# Reading an antibody interface on glutamyl-tRNA amidotransferase, one mutation at a time

The target is glutamyl-tRNA amidotransferase from a Patescibacteria group bacterium, possibly a single domain of it.

Target sequence: MISETIQKQIHQAMKAKASLRLETLKMLSTALTNAEIAKKRVKLTEEEEIKVVKSEAKKRKDAIELYKKGEALDKAKKEELELKILEEYLPEEMAESELEKIVTETIQETGTNSIADMGKVMGAVMAKVAGKADGGRVSEIVKKKLR

Starting antibody Fv, heavy chain (HC) and light chain (LC), each numbered sequentially from its own first residue: VH: EVQLQESGPSLVKPSQTLSLTCSVTGDSIEKNDWSWIRKFPGNKLEYMGYIFDDGHTYYHPSLKSRISITRDTSKNQHYLQLSSVTTEDTATYYCANQWRDYWGEGTLVTVSA VL: DIVLTQSPATLSVTPGDSVSLSCRASQSVENVLHWYQQKSHESPRLLIKYAKIRASGIPSRFSGSGSGTDFTLSINSVETEDFGMYFCQQTWEPPYTFGGGTKLEIK

This is the structural model for those sequences.
């Protein structure tokens, strides 16, 4: 899906003279192509594309941390802007505070209070989050609340 | 990327203790629950038990007298011990996480005189 | 223990066919029912979690439906890589249990 639209978005950034966006999208396009080549030129699944975007985003997050530590604030700012562009391609994820609220409410609704009830709570929460929170992330919060 | 790898003997004699290690890379074992699952000849799967991130364990009632699941957080490993094995314990053994999609490659253990 | 009964035991199909695999629980597990694929000499691969949620990297031809006691895994237009064993699992209540499996094989 990203690979189907990214060339159009590169052209749009070029026409708009959005140089940072253009450079960022070109780097993302190269990363997607390299991942396809590593799979012997098999087209990436939507989820494999998201993994590539997440990997590129992590590189920027790590760089921001190092530049801020070394007081290279202009470089940190550039990385932050690139990160923001990459995040446009990631599915929205539920904020931790919202997820904790859902978990707390679900535990109250189900009357559960034991780690043995974890499956019951997980089922109810996963239905409510509708794919906006990873099951591993949900399970960590549920365990904390049941203990 | 999280990877799980089972290791241990491929052959165990009846009445001995089967000991397997699950080595985890890419995540910390103290933040996750870890399970042991086995597949018998004939494609029957059995959930053996798990160890929670706080060290508490749950064991299948049919195995409770023979099974132990432990961990060593400094090695990022968890362990299965199954005592007093018989030929009926011949299976492929997997480590996994029941709340995430983490499965080891599995290791075949044959119990034979 | 919650018993999961899978049917049919074997399903023989031609690539391109659409199929449905059944899993029935002896008591309600609400939505806490998961589907796995296992090919020869491989570990189980999660396909569907919580009855209906497709796992990461799973093709859209796989879908799950049902709740309570009756669950269905559907494969729309079976591909050659889909042949193998399919298991359902409940994690609603310990001890967690698996179904007996359905073998999907080429006709």
């Amino acid at each position: 899906m990203i690979s189907e639209t990214i060339q159009k978005q590169i052209h749009q950034a070029m026409k708009a003279k959005a140089s940072l966006r253009l450079e960022t999208l070109k780097m993302l396009s190269t990363a997607l192509t390299n991942a396809e080549i590593a799979k012997k030129r098999v087209k990436l699944t939507e989820e494999e594309e998201i993994k590539v975007v997440k990997s590129e985003a992590k590189k920027r997050k790590d760089a921001i941390e190092l530049y801020k530590k070394g007081e290279a604030l202009d470089k940190a700012k550039k990385e932050e802007l690139e990160l923001k562009i990459l995040e446009e391609y990631l599915p929205e994820e539920m904020a931790e505070s919202e997820l904790e609220k859902i978990v707390t409410e679900t535990i109250q609704e189900t009357g559960t209070n034991s780690i043995a009830d974890m499956g019951k709570v997980m089922g109810a929460v996963m239905a409510k989050v509708a794919g906006k929170a990873d099951g591993g992330r949900v399970s960590e919060i549920v365990k904390k609340k049941l203990r | 990327e999280v990877q799980l790898q089972e290791s241990g003997p491929s052959l165990v004699k009846p009445s001995q203790t089967l000991s397997l290690t699950c080595s985890v890379t890419g995540d910390s074992i103290e933040k996750n629950d870890w399970s042991w699952i086995r597949k018998f000849p004939g494609n029957k799967l059995e959930y053996m038990g798990y160890i929670f991130d706080d060290g508490h364990t749950y064991y299948h009632p049919s195995l409770k007298s023979r099974i132990s699941i432990t961990r060593d957080t400094s090695k990022n490993q968890h362990y299965l011990q199954l005592s007093s094995v018989t030929t009926e314990d011949t299976a492929t053994y997997y480590c996994a996480n029941q709340w995430r999609d983490y499965w080891g490659e599995g290791t075949l253990v044959t119990v034979s005189a | 223990d919650i018993v999961l009964t899978q049917s049919p035991a074997t399903l023989s199909v031609t690539p391109g066919d659409s199929v449905s695999l059944s899993c029935r629980a002896s008591q309600s597990v609400e939505n806490v029912l998961h589907w796995y694929q296992q090919k020869s000499h491989e570990s189980p691969r999660l396909l569907i979690k919580y009855a209906k949620i497709r796992a990461s990297g799973i093709p859209s031809r796989f879908s799950g439906s049902g709740s309570g006691t009756d669950f269905t895994l559907s494969i729309n237009s079976v591909e050659t890589e889909d042949f193998g064993m399919y298991f359902c699992q409940q994690t609603w209540e310990p001890p967690y249990t698996f179904g007996g499996g359905t073998k999907l094989e080429i006709k």

Both the structures and the binding effects described here were computed from models; none of them was measured in an experiment.

## 1. LC Tyr50Asn

The first variant changed the starting antibody at LC Tyr50, in CDR-L2. This tyrosine packed against Met122, Gly123 and Met126 of the target, a helical surface with two greasy methionine side chains. Asparagine is smaller, polar and not aromatic.

The mutation was predicted to be strongly harmful, and the starting antibody remained the current lead. The model found no reliable placement for the variant, so its new contacts cannot be read. The likely reason is that asparagine offers too little nonpolar surface to replace the tyrosine ring against the methionines.

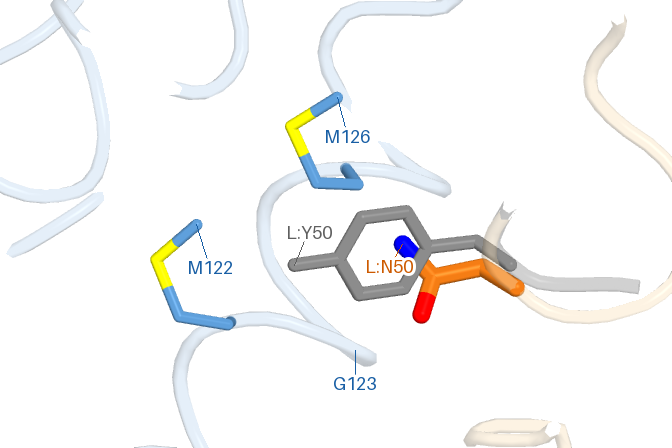
LC Tyr50Asn, with the old side chain in gray, the new one in orange and target residues Met122, Gly123 and Met126 in blue, the variant laid onto the earlier design's pose. In every panel, a dashed line is a polar contact in that particular model; only those that persist from model to model count as bonds in the text.

## 2. LC Asn31His

LC Asn31 sits in CDR-L1. In the current lead its side chain hydrogen-bonded to the backbone of target Gly123 and also packed against that glycine. Histidine can form hydrogen bonds too, but it is bulkier and carries a ring.

By the score, this variant was far inferior, and the lead did not change. Again the antibody could not be placed with confidence, so the fate of the hydrogen bond is unknown. Histidine's greater size may have been hard to fit where asparagine had sat close to the target's backbone.

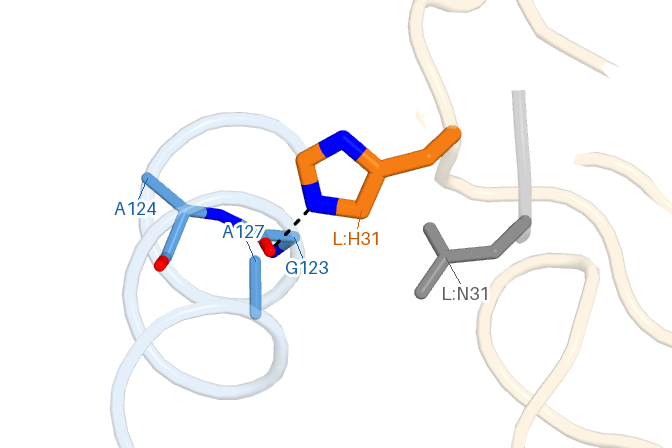
LC Asn31His, shown with target residues Gly123, Ala124 and Ala127.

## 3. HC Gly55Leu

HC Gly55 lies in CDR-H2, close in sequence to the acidic residues Asp53 and Asp54. It made no steady contact with the target. Leucine gives this position a sizeable hydrophobic side chain where there had been none.

Predicted affinity increased, and HC Gly55Leu became part of the current lead. Yet Leu55 made no steady target contact either, so the contacts do not explain the gain. An indirect effect on the loop is possible, since leucine leaves a backbone less flexible than glycine does, but the model does not establish it.

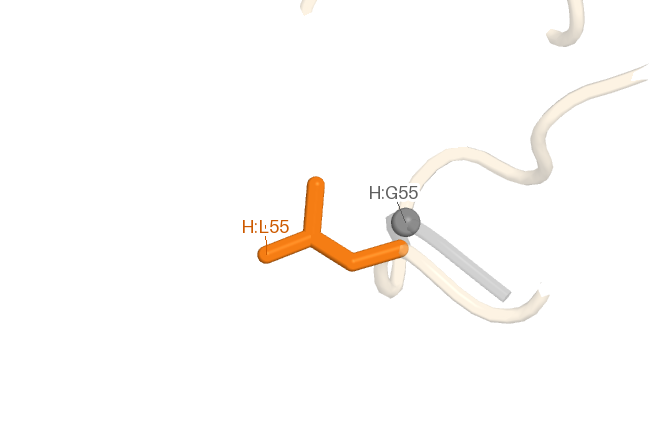
HC Gly55Leu, at a position where no target residue is close enough to be drawn.

## 4. HC Arg100Asn

In the lead carrying Leu55, HC Arg100 of CDR-H3 formed salt bridges with target Asp134 and Glu140 and packed on Gly136. The mutation to asparagine kept a polar side chain but removed the positive charge and much of the length.

The variant was predicted to be far weaker, and Arg100 was retained. No dependable pose emerged, so there are no new contacts to compare. Loss of charge is the probable cause: a neutral asparagine cannot form salt bridges with the two target acids.

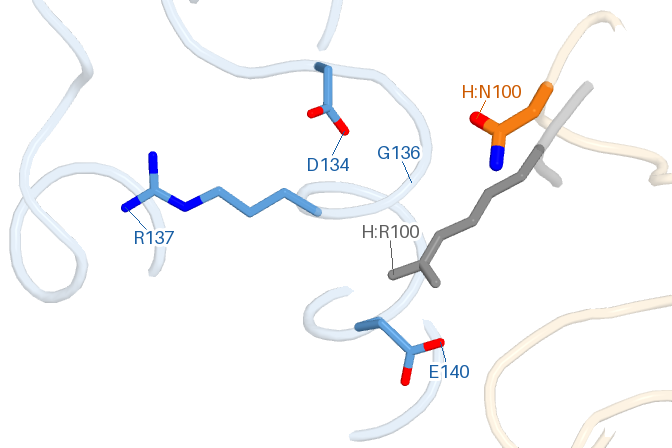
HC Arg100Asn, shown with target residues Asp134, Gly136, Arg137 and Glu140.

## 5. LC Tyr50Arg with LC Ser56Trp

Two CDR-L2 mutations were made together. LC Tyr50, still packed on target Met122, Gly123 and Met126, became arginine, which is long and positively charged. LC Ser56, which made only a marginal contact with target Glu47, became the large aromatic tryptophan.

The pair was predicted to be severely harmful, and neither mutation was carried forward. The binding pose was too uncertain to show what either new side chain touched. A charged arginine is a poor chemical match for the methionine surface under Tyr50, which may have contributed, but this variant cannot divide the blame between the two changes.

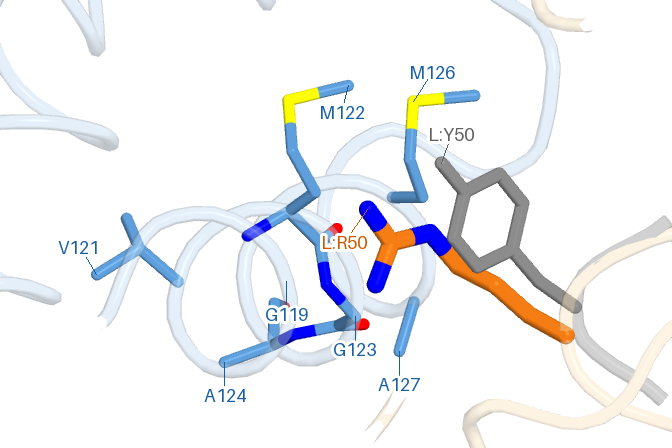
LC Tyr50Arg, laid onto the earlier design's pose, with target residues Gly119, Val121, Met122, Gly123, Ala124, Met126 and Ala127.

## 6. LC Ser56Asn

LC Ser56 was then mutated alone, to asparagine. In the current lead the serine only grazed target Glu47. Asparagine is also polar and uncharged, but somewhat larger.

The change was predicted to be essentially harmless: the variant scored about level with the lead, which stayed as it was. Asn56 did pack more firmly on Glu47. That added contact brought no clear predicted benefit, perhaps because a neutral side chain gains little from lying against a charged one.

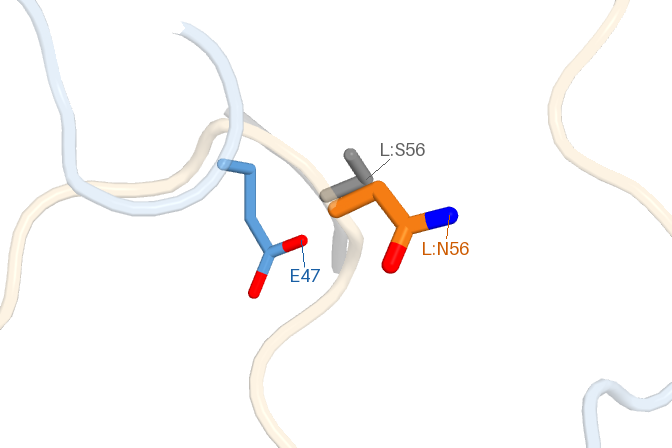
LC Ser56Asn, shown with target residue Glu47.

## 7. LC Ile53Val

LC Ile53, also in CDR-L2, made a slight contact with target Met126. Valine keeps the branched, hydrophobic character of isoleucine but is one carbon shorter.

Predicted affinity decreased, and isoleucine stayed in the lead. The variant's placement was not reliable enough to say whether Val53 still reached Met126. The smaller side chain probably offered less hydrophobic surface to the methionine, though so modest a change makes this a tentative reading.

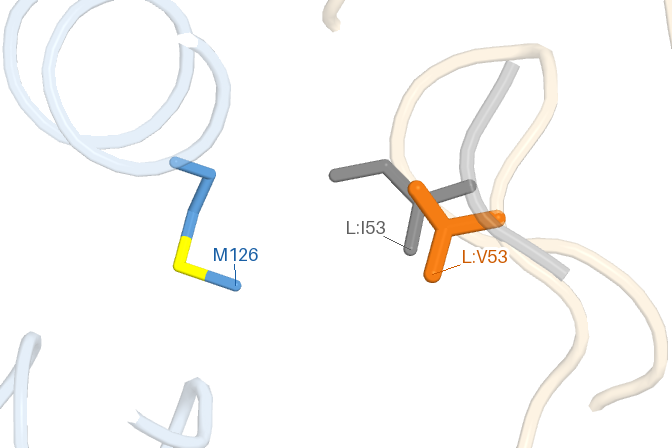
LC Ile53Val, shown with target residue Met126.

## 8. LC Pro94Phe

LC Pro94 is in CDR-L3, where it lightly touched target Ala116. Phenylalanine replaced its compact ring with a larger, aromatic side chain.

This variant was far inferior by the score, and the lead kept its proline. With no trustworthy pose, the position of Phe94 at the interface remains unknown. One plausible explanation is bulk, as a large ring may not fit where proline had sat beside a small alanine.

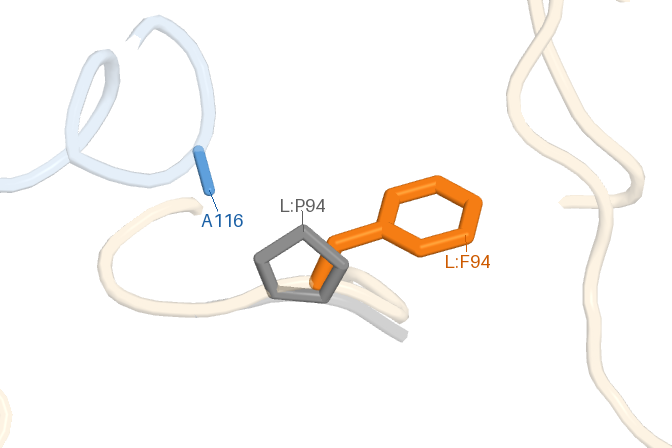
LC Pro94Phe, laid onto the earlier design's pose, with target residue Ala116.

## 9. HC Phe52Leu

HC Phe52 in CDR-H2 packed on two target residues, the hydrophobic Ile115 and the long, positively charged Lys143. Leucine is also hydrophobic, but smaller and without the aromatic ring.

The mutation was predicted to be helpful and joined HC Gly55Leu in the current lead. Leu52 kept the packing on Ile115 and lost the contact with Lys143. Leucine suits a hydrophobic neighbor such as Ile115, which may explain why the smaller side chain was tolerated; the contacts do not show why it was better.

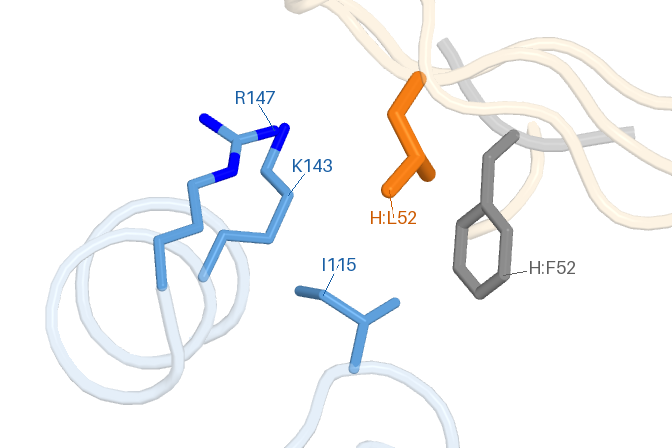
HC Phe52Leu, shown with target residues Ile115, Lys143 and Arg147.

## 10. LC Val29Ile with LC Ile53Met

This variant combined two light-chain mutations. LC Val29, in CDR-L1, had no steady target contact and became the slightly larger isoleucine. LC Ile53, in CDR-L2, only brushed target Met126 and became methionine, which is longer and more flexible.

The combination was superior by the score, and both mutations entered the lead. Ile29 still made no steady contact, whereas Met53 now packed on Met126. Better hydrophobic contact between the two methionines is a reasonable explanation, but the mutations were not separated, so the gain belongs to the pair.

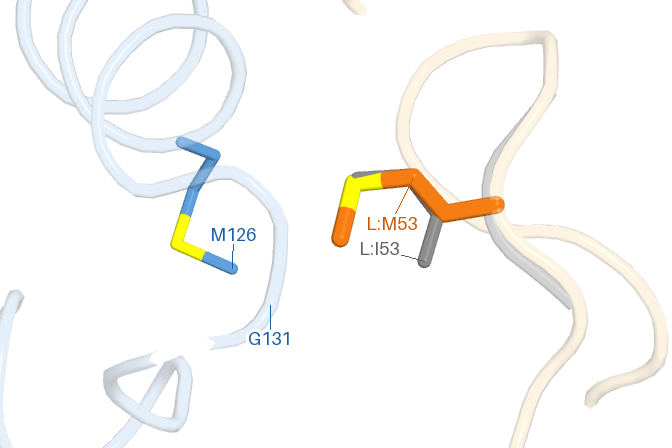
LC Ile53Met, with the old binder laid onto the new pose and target residues Met126 and Gly131 drawn.

## 11. HC Asp27Trp

HC Asp27, in CDR-H1, formed a salt bridge with target Lys58 in the current lead. Tryptophan exchanged that negative charge for a large aromatic side chain.

There was little to choose between the two: predicted affinity was nearly unchanged, and Asp27 was kept. Trp27 had no steady contact with the target, so the salt bridge disappeared without replacement. The likely inference is that this charge pair contributed little on balance, perhaps because pairing charges also means stripping them of water.

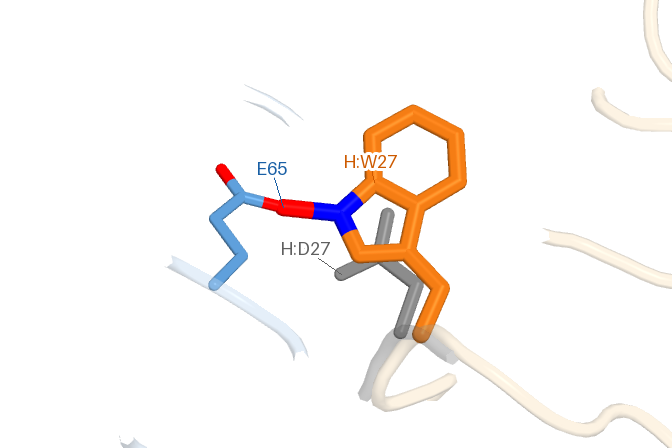
HC Asp27Trp, with the old binder laid onto the new pose and target residue Glu65 drawn.

## 12. HC Asp101Phe

HC Asp101 follows Arg100 in CDR-H3 but had no steady contact with the target itself. Phenylalanine removed its negative charge and added an aromatic ring.

Predicted affinity increased, and the mutation was added to the lead. Phe101 did not touch the target steadily either. Elsewhere, HC Trp99 now packed on Gly119 and LC Pro94 on Ala116, while HC Arg100 lost its salt bridge with Asp134. The gain may therefore be indirect, through small shifts in neighboring contacts, but the model does not prove that link.

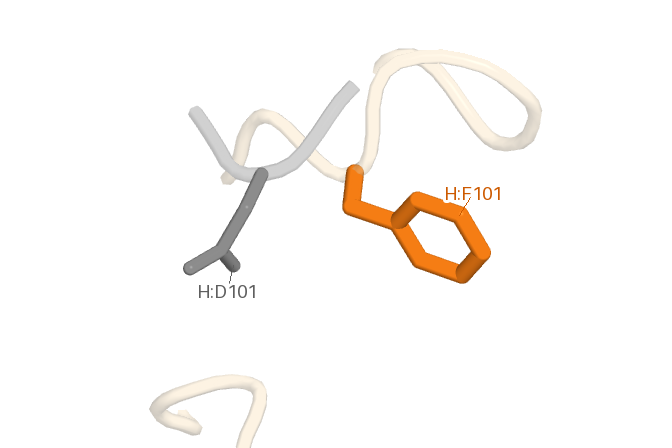
HC Asp101Phe, at a position where no target residue is close enough to be drawn.

## 13. LC Glu93Asp

LC Glu93, in CDR-L3, had slight contacts with target Ala116 and Lys120. Aspartate carries the same negative charge on a shorter side chain.

The variant matched the lead closely in predicted binding, and glutamate was retained. Asp93 formed a salt bridge with Lys120, yet this produced no clear advantage. Since both residues are acidic, the overall charge facing the lysine was unchanged, which may be why the swap mattered so little.

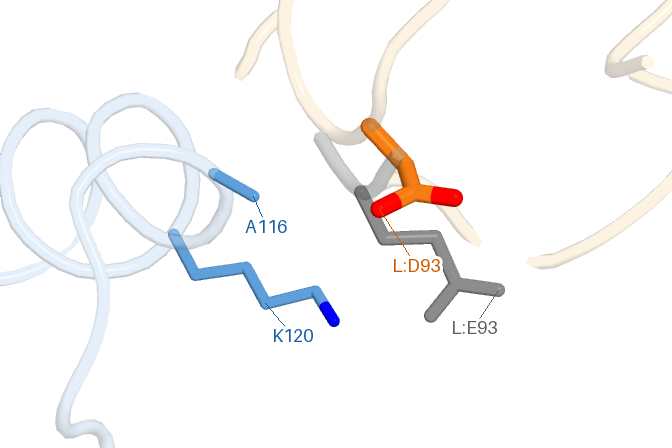
LC Glu93Asp, shown with target residues Ala116 and Lys120.

## 14. HC Asp54Lys

HC Asp54 in CDR-H2 packed on target Arg147 and formed a salt bridge with it. Lysine reversed the charge at this position, placing a positive side chain near a positively charged part of the target.

Surprisingly for a charge reversal, the mutation was predicted to be nearly neutral; the lead kept Asp54. Lys54 had no steady target contact. HC Leu52 gained packing on Arg147 and HC His56 on Ile115, while HC Asp33 lost its packing on Lys143 and HC Asp53 its salt bridge with Lys143. These new contacts may have offset the losses.

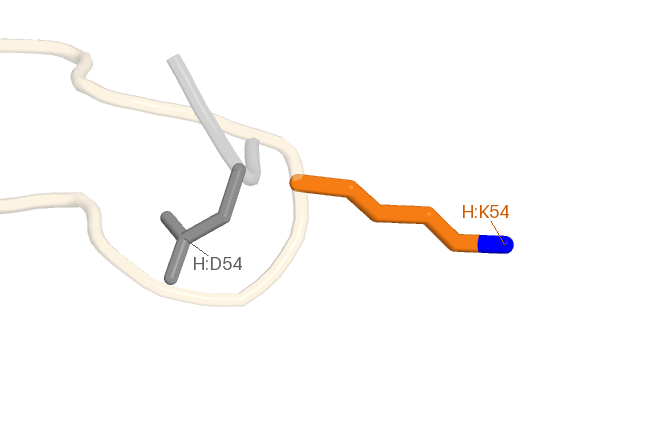
HC Asp54Lys, with the old binder laid onto the new pose and no target residue close enough to be drawn.

## 15. HC Asp33Gln with LC Trp92Gln

Two distant positions changed together. HC Asp33, in CDR-H1, packed on target Lys143 and formed a salt bridge with it. LC Trp92, in CDR-L3, packed on target Lys120. Both became glutamine, which is polar and uncharged.

The double variant was predicted to bind less well, and neither mutation was kept. Gln33 lost Lys143 and made only a faint contact with Met118, while Gln92 still packed on Lys120. Loss of the charge pair at Lys143 is a likely contributor, but the separate effects remain unresolved.

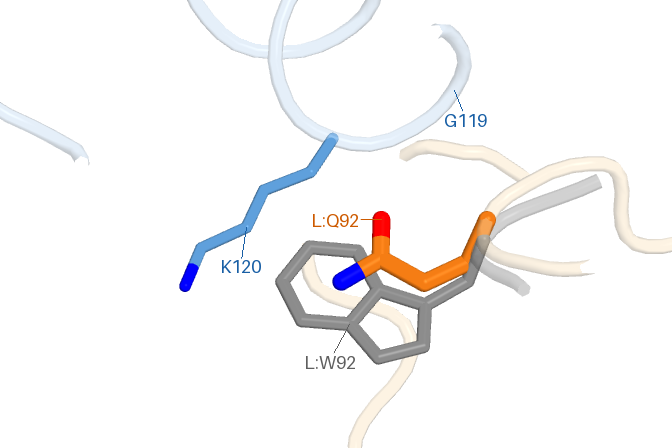
LC Trp92Gln, with the old binder laid onto the new pose and target residues Gly119 and Lys120 drawn.

## 16. LC Tyr50Leu

LC Tyr50 was changed once more, now to leucine. The tyrosine still packed on target Met122, Gly123 and Met126. Leucine is hydrophobic, but smaller and not aromatic.

The mutation was predicted to be harmful, and tyrosine stayed. Leu50 held on to Met126 but lost Met122 and Gly123, while HC Arg100 regained a salt bridge with Asp134. That did not rescue the score. Hydrophobicity alone seems insufficient here; the broader surface of tyrosine probably matters too.

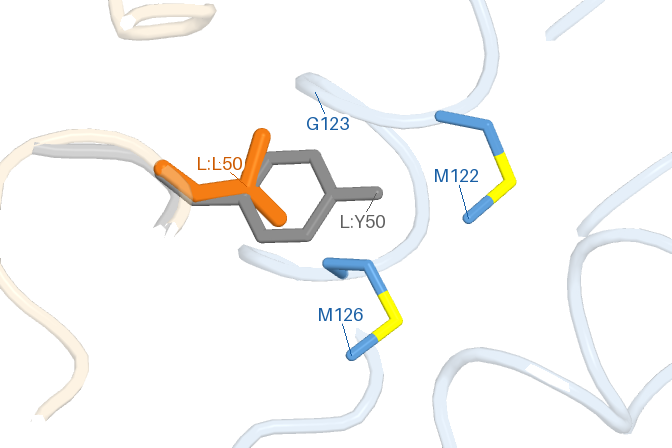
LC Tyr50Leu, with the old binder laid onto the new pose and target residues Met122, Gly123 and Met126 drawn.

## The final design

The best design overall was the lead established by HC Asp101Phe. It carried HC Phe52Leu, HC Gly55Leu, HC Asp101Phe, LC Val29Ile and LC Ile53Met, and was predicted to bind far better than the starting antibody.

Final antibody sequence: VH: EVQLQESGPSLVKPSQTLSLTCSVTGDSIEKNDWSWIRKFPGNKLEYMGYILDDLHTYYHPSLKSRISITRDTSKNQHYLQLSSVTTEDTATYYCANQWRFYWGEGTLVTVSA VL: DIVLTQSPATLSVTPGDSVSLSCRASQSIENVLHWYQQKSHESPRLLIKYAKMRASGIPSRFSGSGSGTDFTLSINSVETEDFGMYFCQQTWEPPYTFGGGTKLEIK

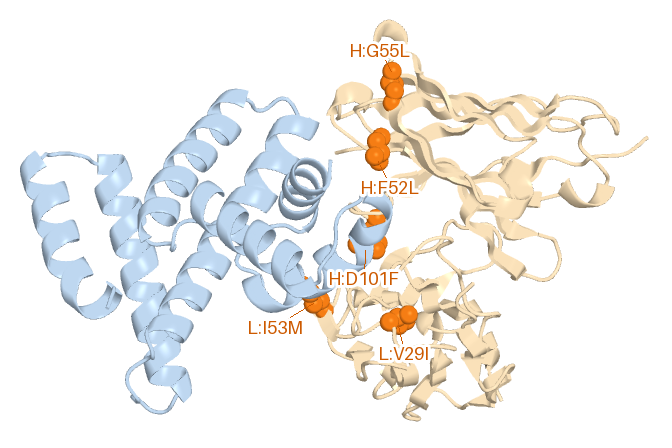
The whole final complex, with the target in pale blue, the binder in pale orange and the side chains that differ from the start shown as orange spheres.

## What this target wants from a binder

For the helical surface around Met122, Gly123 and Met126, the predictions favor a broad aromatic side chain at LC 50. Tyrosine outperformed asparagine and leucine, and also arginine when paired with a second mutation. Beside it, LC 53 favors a hydrophobic residue long enough to pack on Met126: valine scored worse than isoleucine, and methionine scored better, though alongside LC Val29Ile. At LC 31, asparagine is worth keeping for its hydrogen bond to the backbone of Gly123, and histidine is best avoided.

HC Arg100 appears to need its positive charge, which pairs with the target's Glu140. At the basic patch of Lys143 and Arg147, acidic residues at HC 33, 53 and 54 are a sensible match, but not equally proven: Asp54 could be replaced by lysine at little predicted cost, and Asp33 was tested only together with LC Trp92.

Against Ile115, HC 52 favors leucine over phenylalanine. LC 94 should stay compact beside Ala116, without a large aromatic ring. Leucine at HC 55 and phenylalanine at HC 101 are also favored, though neither touches the target steadily, so their benefit is an observation without a clear mechanism.

Finally, an added contact is not automatically an improvement. Firmer packing on Glu47 and a new salt bridge to Lys120 both left predicted affinity about where it was.